Researcher: The target is the large subunit of molybdopterin synthase from Clostridiales Family XVII. Incertae Sedis. Its sequence is: MKRYALVREPIRVEACLEDIQDPACGGQALFLGTVRNEFEGRPTRGLFYDAYPALAEKELARIGAELEAEFGVRNWVLVHRVGELAVGEVSVVVAVSAPHREAAFAACRAGIDRIKARVPIWKKELWADGGARWHDEPPAR

The starting design is a 74-residue minibinder: MKFVFMHYKESKNGLDVTAVRYDEETGKYEVLQLNNSRKAREMDADELKEFIEKNKEKLDPEDVEKAYKFIEEQ

Predicted complex (target, then binder):
Amino acid sequence: MKRYALVREPIRVEACLEDIQDPACGGQALFLGTVRNEFEGRPTRGLFYDAYPALAEKELARIGAELEAEFGVRNWVLVHRVGELAVGEVSVVVAVSAPHREAAFAACRAGIDRIKARVPIWKKELWADGGARWHDEPPAR
Amino acid sequence: MKFVFMHYKESKNGLDVTAVRYDEETGKYEVLQLNNSRKAREMDADELKEFIEKNKEKLDPEDVEKAYKFIEEQ
């Protein structure tokens, strides 16, 4: 299955894993981005993710097509959550399957790196003691 | 949150975005950028006018006009 989405509800990680099951694939890779409890030494209660949905979905689809063309993955799932997330919640899933493990790992790594570099999603740190600050990020490596 | 404008351009290296919106609760503008780096900043009206003037040649003239009109209406 080949799927991309922005969601406001908790990401159903088990469904993402089910979507990449394939008898022709002996390699699967999964990346989960999770919300941490601190930023630059300051305690946080969560993150707020905001996006321009139409542009973000377009870039997610483009990234998925690149993973197929470059790594030969047979299935891919790219899901990012938006809105307010608590500590420990999953913000992003990259799930891929390929005939063998090397392609699966390479595609999974490229998928998350390209999402962080190219998808129009911004995050705001939500401080544990109140208030918030937009997070500036360089392009993902 | 009120939308002011969004400018974007597709290139072979990805997507360039400049977006401006207004937060009615704070009275501030949020300026979100995606290019070689990802930035998000709060600006007051004077800071936004300065940002627009510095970037005017890269922005769509229609969006610049919308932004100045929006600032005057607030």

What is the site like?

Modeller: The target offers nonpolar side chains at Y52, L55, P120, W122 and W134, charges at D50, K58 and R62, and accessible backbone from I115 to W122. Four binder strands lie against it. All structures and outcomes here are computed rather than measured, so real binding may differ.

Researcher: Is a candidate with Y8D and K39M a downgrade from the start?

Modeller: No, it is predicted to be a lateral move. On the first strand, aspartate still rests against target L55. On the fourth, methionine gives up lysine's contact with target D136 but keeps the backbone hydrogen bond to target W122. The start remains our baseline.

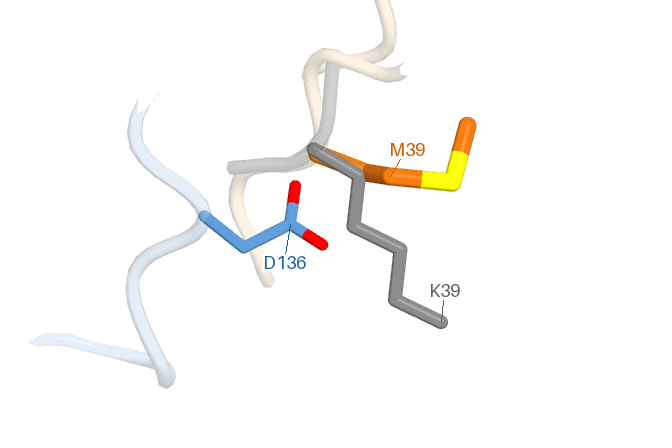
K39M beside target D136, with the old side chain gray, the new one orange and the target blue. These views use one predicted model apiece and draw its polar contacts as dashes; some don't hold up in repeat predictions, and the text doesn't count them.

Researcher: Evaluate E30V: better binder, worse or equivalent?

Modeller: A better binder, as modelled. This third-strand position loses its salt bridge to target K124 but stays against target W134, whose ring may suit a nonpolar neighbour. Binder R21 also gains hydrogen bonds to target Y52 and the backbone of target A51. E30V joins the baseline.

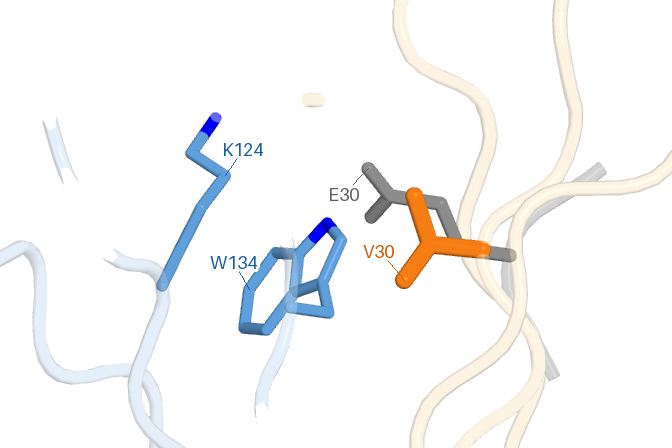
E30V with target K124 and W134.

Researcher: Are F3E and N36G together favourable or unfavourable for binding?

Modeller: Strongly favourable in the prediction, and both are kept. On the first strand, glutamate lies against target Y52 as phenylalanine did, and adds a hydrogen bond to it. Glycine removes a loop's faint contact with target P139, while binder R38 loses its salt bridge to target E137. The new bond may help, but the mutations' contributions cannot be separated.

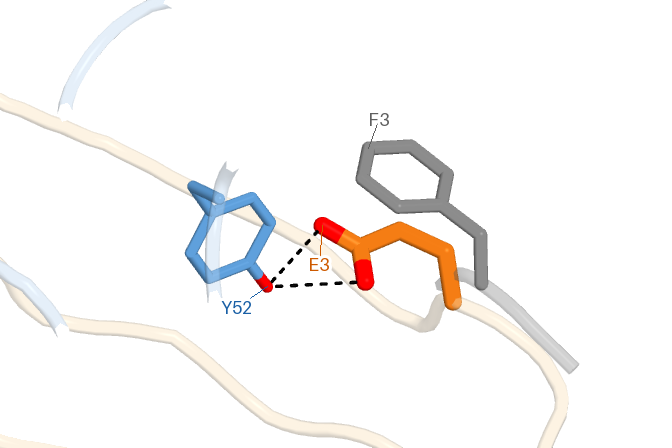
F3E with target Y52.

Researcher: Should K39L be considered a downgrade?

Modeller: No, predicted binding is about level, so the baseline stands. Leucine preserves the hydrogen bond to target W122, which comes from the backbone and needs no lysine.

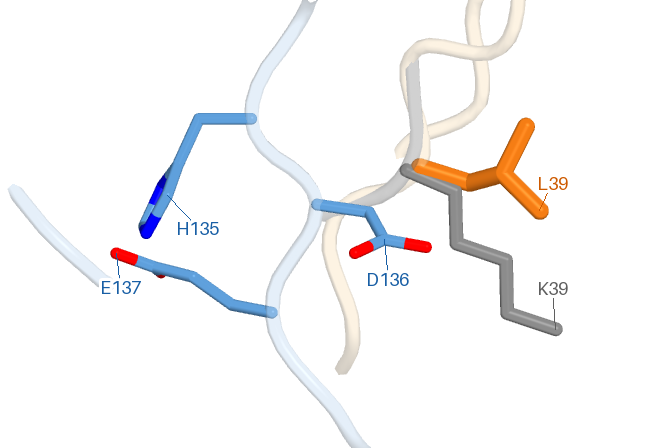
K39L near target H135, D136 and E137.

Researcher: Is E3I with L34F better, worse or equivalent?

Modeller: It is expected to bind worse, and is dropped. Isoleucine loses both the hydrogen bond and the packing with target Y52. On the third strand, phenylalanine trades leucine's contact with target P120 for target A117, R118 and W122. Binder A19 and R21 also lose interactions with target Y52, although binder Y8 gains one. Either mutation could be responsible.

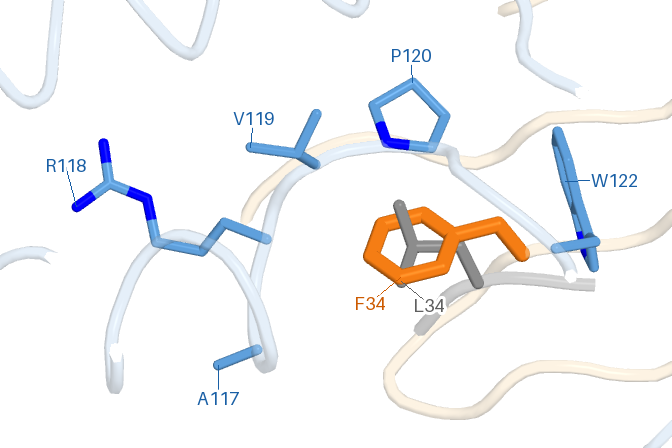
L34F among target A117, R118, V119, P120 and W122.

Researcher: State whether S37W is favourable or unfavourable.

Modeller: Neither; it looks neutral in the model. This fourth-strand serine touches target P139, and tryptophan extends that to target E137 and P138. Binder R38 regains its salt bridge too. The added contacts bring no clear benefit, so serine stays.

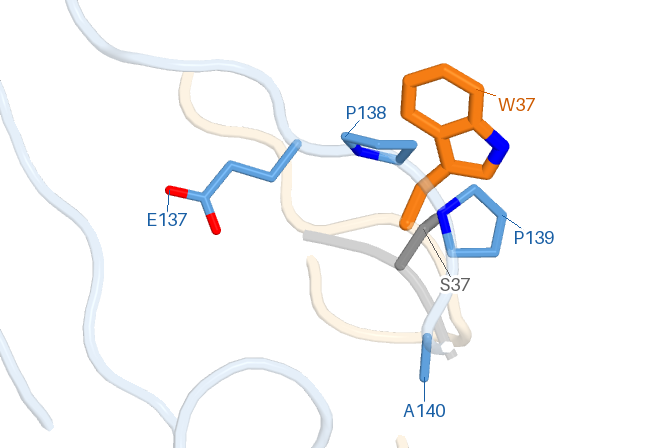
S37W alongside target E137, P138, P139 and A140.

Researcher: Would Q33M be a step down?

Modeller: No, a predicted step sideways, and it is not kept. Either residue lets the third strand's backbone hydrogen-bond to target W122, which probably explains the tolerance.

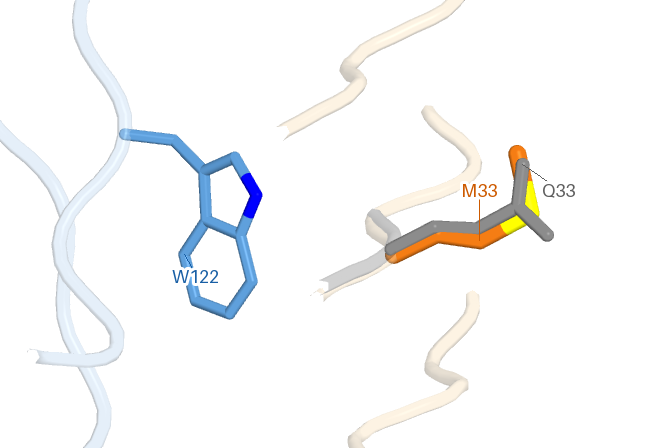
Q33M with target W122.

Researcher: How does a candidate with V30E and E42V compare: better, worse or equivalent?

Modeller: Equivalent, by prediction. Glutamate at binder position 30 restores the salt bridge to target K124. On the fourth strand, V42 replaces a glancing contact with target W134 with a backbone hydrogen bond to target E137. Since E30V helped alone, E42V may offset its reversal, or V30 may matter less in this baseline. Neither mutation is adopted.

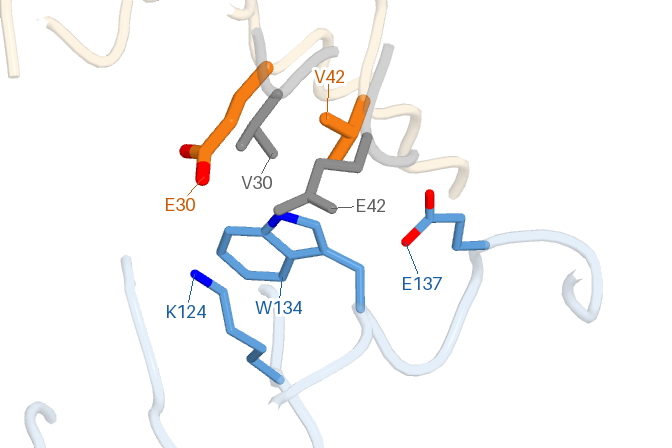
V30E and E42V with target K124, W134 and E137.

Researcher: Is E3R favourable or unfavourable?

Modeller: Unfavourable for predicted binding. Arginine still lies against target Y52, but the hydrogen bond disappears. This single mutation suggests that glutamate's ability to accept a bond from the tyrosine hydroxyl matters, though the reversed charge could also contribute. Binder E3 stays.

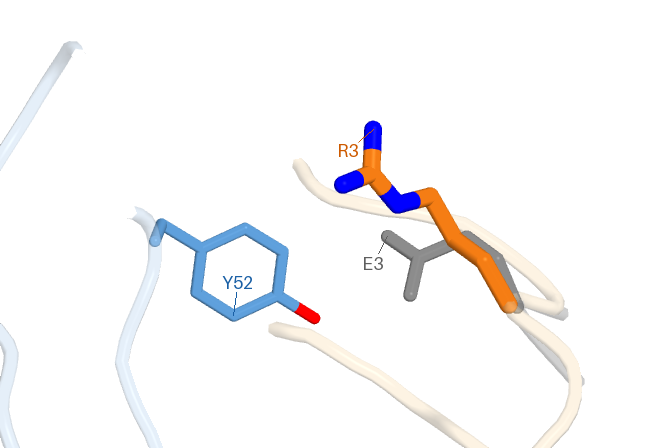
E3R with target Y52.

Researcher: Do S11A and N13D amount to a downgrade?

Modeller: No, the computed result is essentially unchanged. In this binder loop, position 11 loses a backbone hydrogen bond to target R62, while position 13, previously free of lasting contacts, just grazes target R118. The loop seems to contribute little, and the baseline holds.

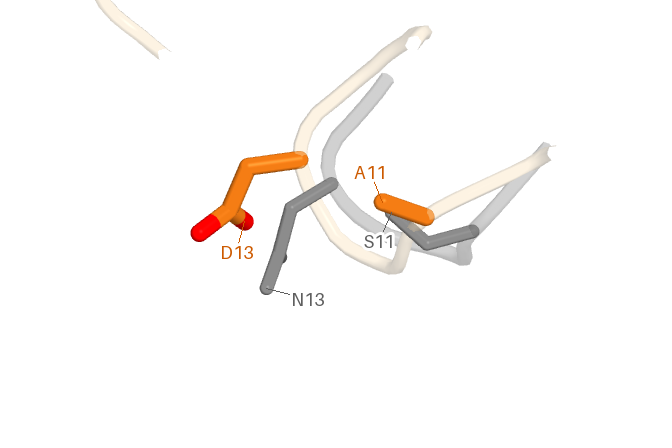
S11A and N13D, with no target residue close enough to be drawn.

Researcher: Evaluate L32K with A40V: better, worse or equivalent?

Modeller: Equivalent in modelled binding. On the third strand, lysine keeps leucine's contact with target W122, plausibly through its hydrocarbon stem, reaches target W134 and forms a salt bridge with target D50. On the fourth, valine touches both tryptophans as alanine did and bonds backbone to backbone with target D136. However, binder K39 loses its bond to target W122. Gains and losses may cancel, and the pair is set aside.

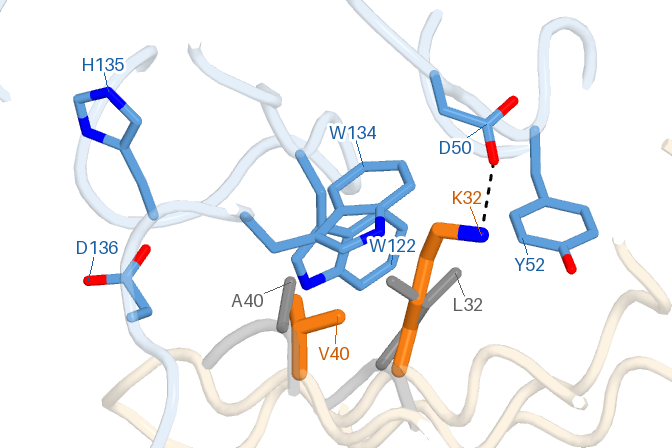
A40V and L32K with target D50, Y52, W122, W134, H135 and D136.

Researcher: Does K12E favour or disfavour binding?

Modeller: Neither, according to the prediction. Neither residue makes a lasting target contact from this loop, which probably explains why reversing the charge matters so little. Lysine remains.

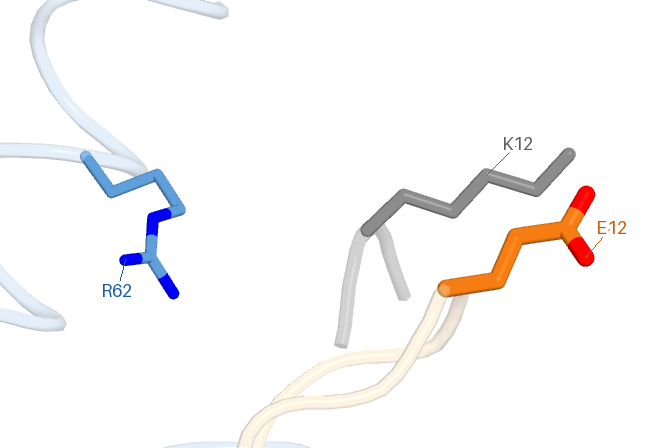
K12E with target R62.

Researcher: Should R38Q count as a downgrade?

Modeller: No, a predicted upgrade. On the fourth strand, arginine hydrogen-bonds to the backbone of target K116, V119 and I121. Glutamine keeps the last two bonds, reaches target I115 instead of K116, and nestles against target K116 and I121, giving up contacts with target W122 and E137. Binder L34 also gains contact with target V119. A shorter, neutral amide may fit this stretch of backbone more comfortably. R38Q enters the baseline.

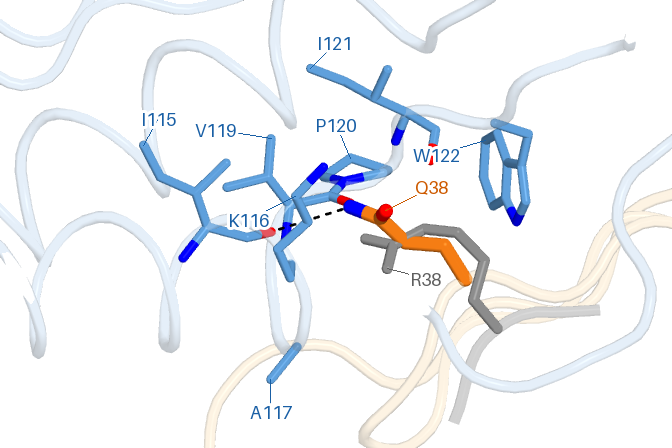
R38Q among target I115, K116, A117, V119, P120, I121 and W122.

Researcher: Does E10L make a better, worse or equivalent binder?

Modeller: An equivalent one, as computed. The first strand loses salt bridges to target K58 and R62, and leucine only brushes target E59 and R62. Those bridges may add little because water competes for the charges. The baseline keeps glutamate.

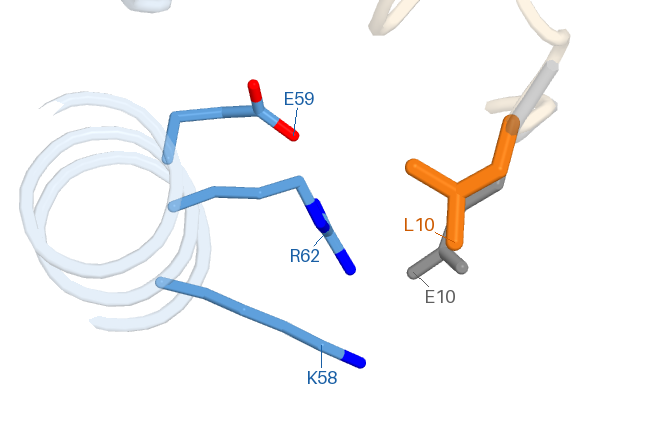
E10L with target K58, E59 and R62.

Researcher: Is Y8L favourable or unfavourable?

Modeller: Neither; it is expected to be neutral and is not retained. Leucine touches target L55, as tyrosine and aspartate do, so a ring seems unnecessary here. Losses elsewhere, including binder M6 against target L55 and binder V17 against target W122, carry no evident cost.

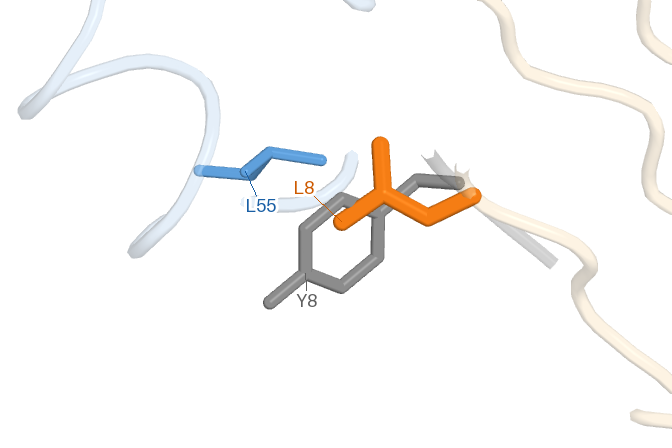
Y8L with target L55.

Researcher: Is G36W a downgrade from the baseline?

Modeller: Yes, a large predicted downgrade. Glycine only skims target A117, whereas tryptophan presses against target A117 and R118 and adds a backbone hydrogen bond to the former. These gains do not explain the result. Perhaps the loop needs glycine's flexibility or accommodates bulk poorly. Glycine stays.

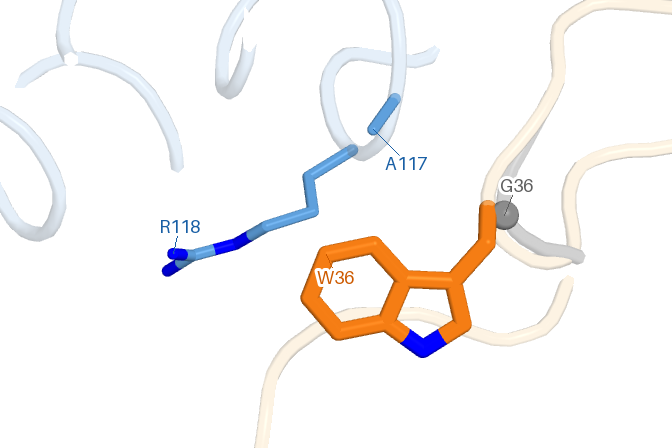
G36W with target A117 and R118.

Researcher: Which candidate is best overall?

Modeller: The one carrying F3E, E30V, N36G and R38Q, which is predicted to bind far better than the start, with a confidently modelled interface: MKEVFMHYKESKNGLDVTAVRYDEETGKYVVLQLNGSQKAREMDADELKEFIEKNKEKLDPEDVEKAYKFIEEQ

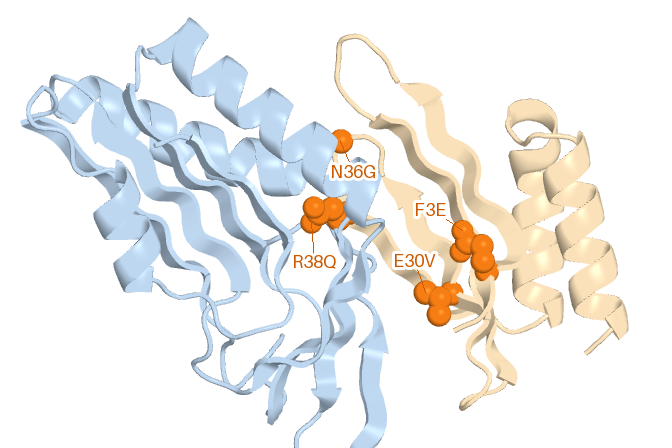
The final complex, with the target pale blue, the binder pale orange and side chains that differ from the start as orange spheres.

Researcher: What does this target want from a binder?

Modeller: The predictions favour nonpolar packing combined with well-placed hydrogen bonds. Binder M6, L15 and A19 cover the patch around target Y52 and L55, binder L34 meets target P120, and binder V30, L32 and A40 cover the two tryptophans. Valine is favoured at binder position 30, though that may depend on context. The preferred polar residues are glutamate at binder position 3, facing target Y52, and glutamine at 38, facing the target backbone. Binder positions 33 and 39 hold target W122 through their backbones and tolerate the substitutions tried.

The predictions argue against arginine at binder position 3, against combining I3 with F34, and most strongly against bulky tryptophan in place of binder G36. Extra contacts or salt bridges alone are no reliable sign of better predicted binding.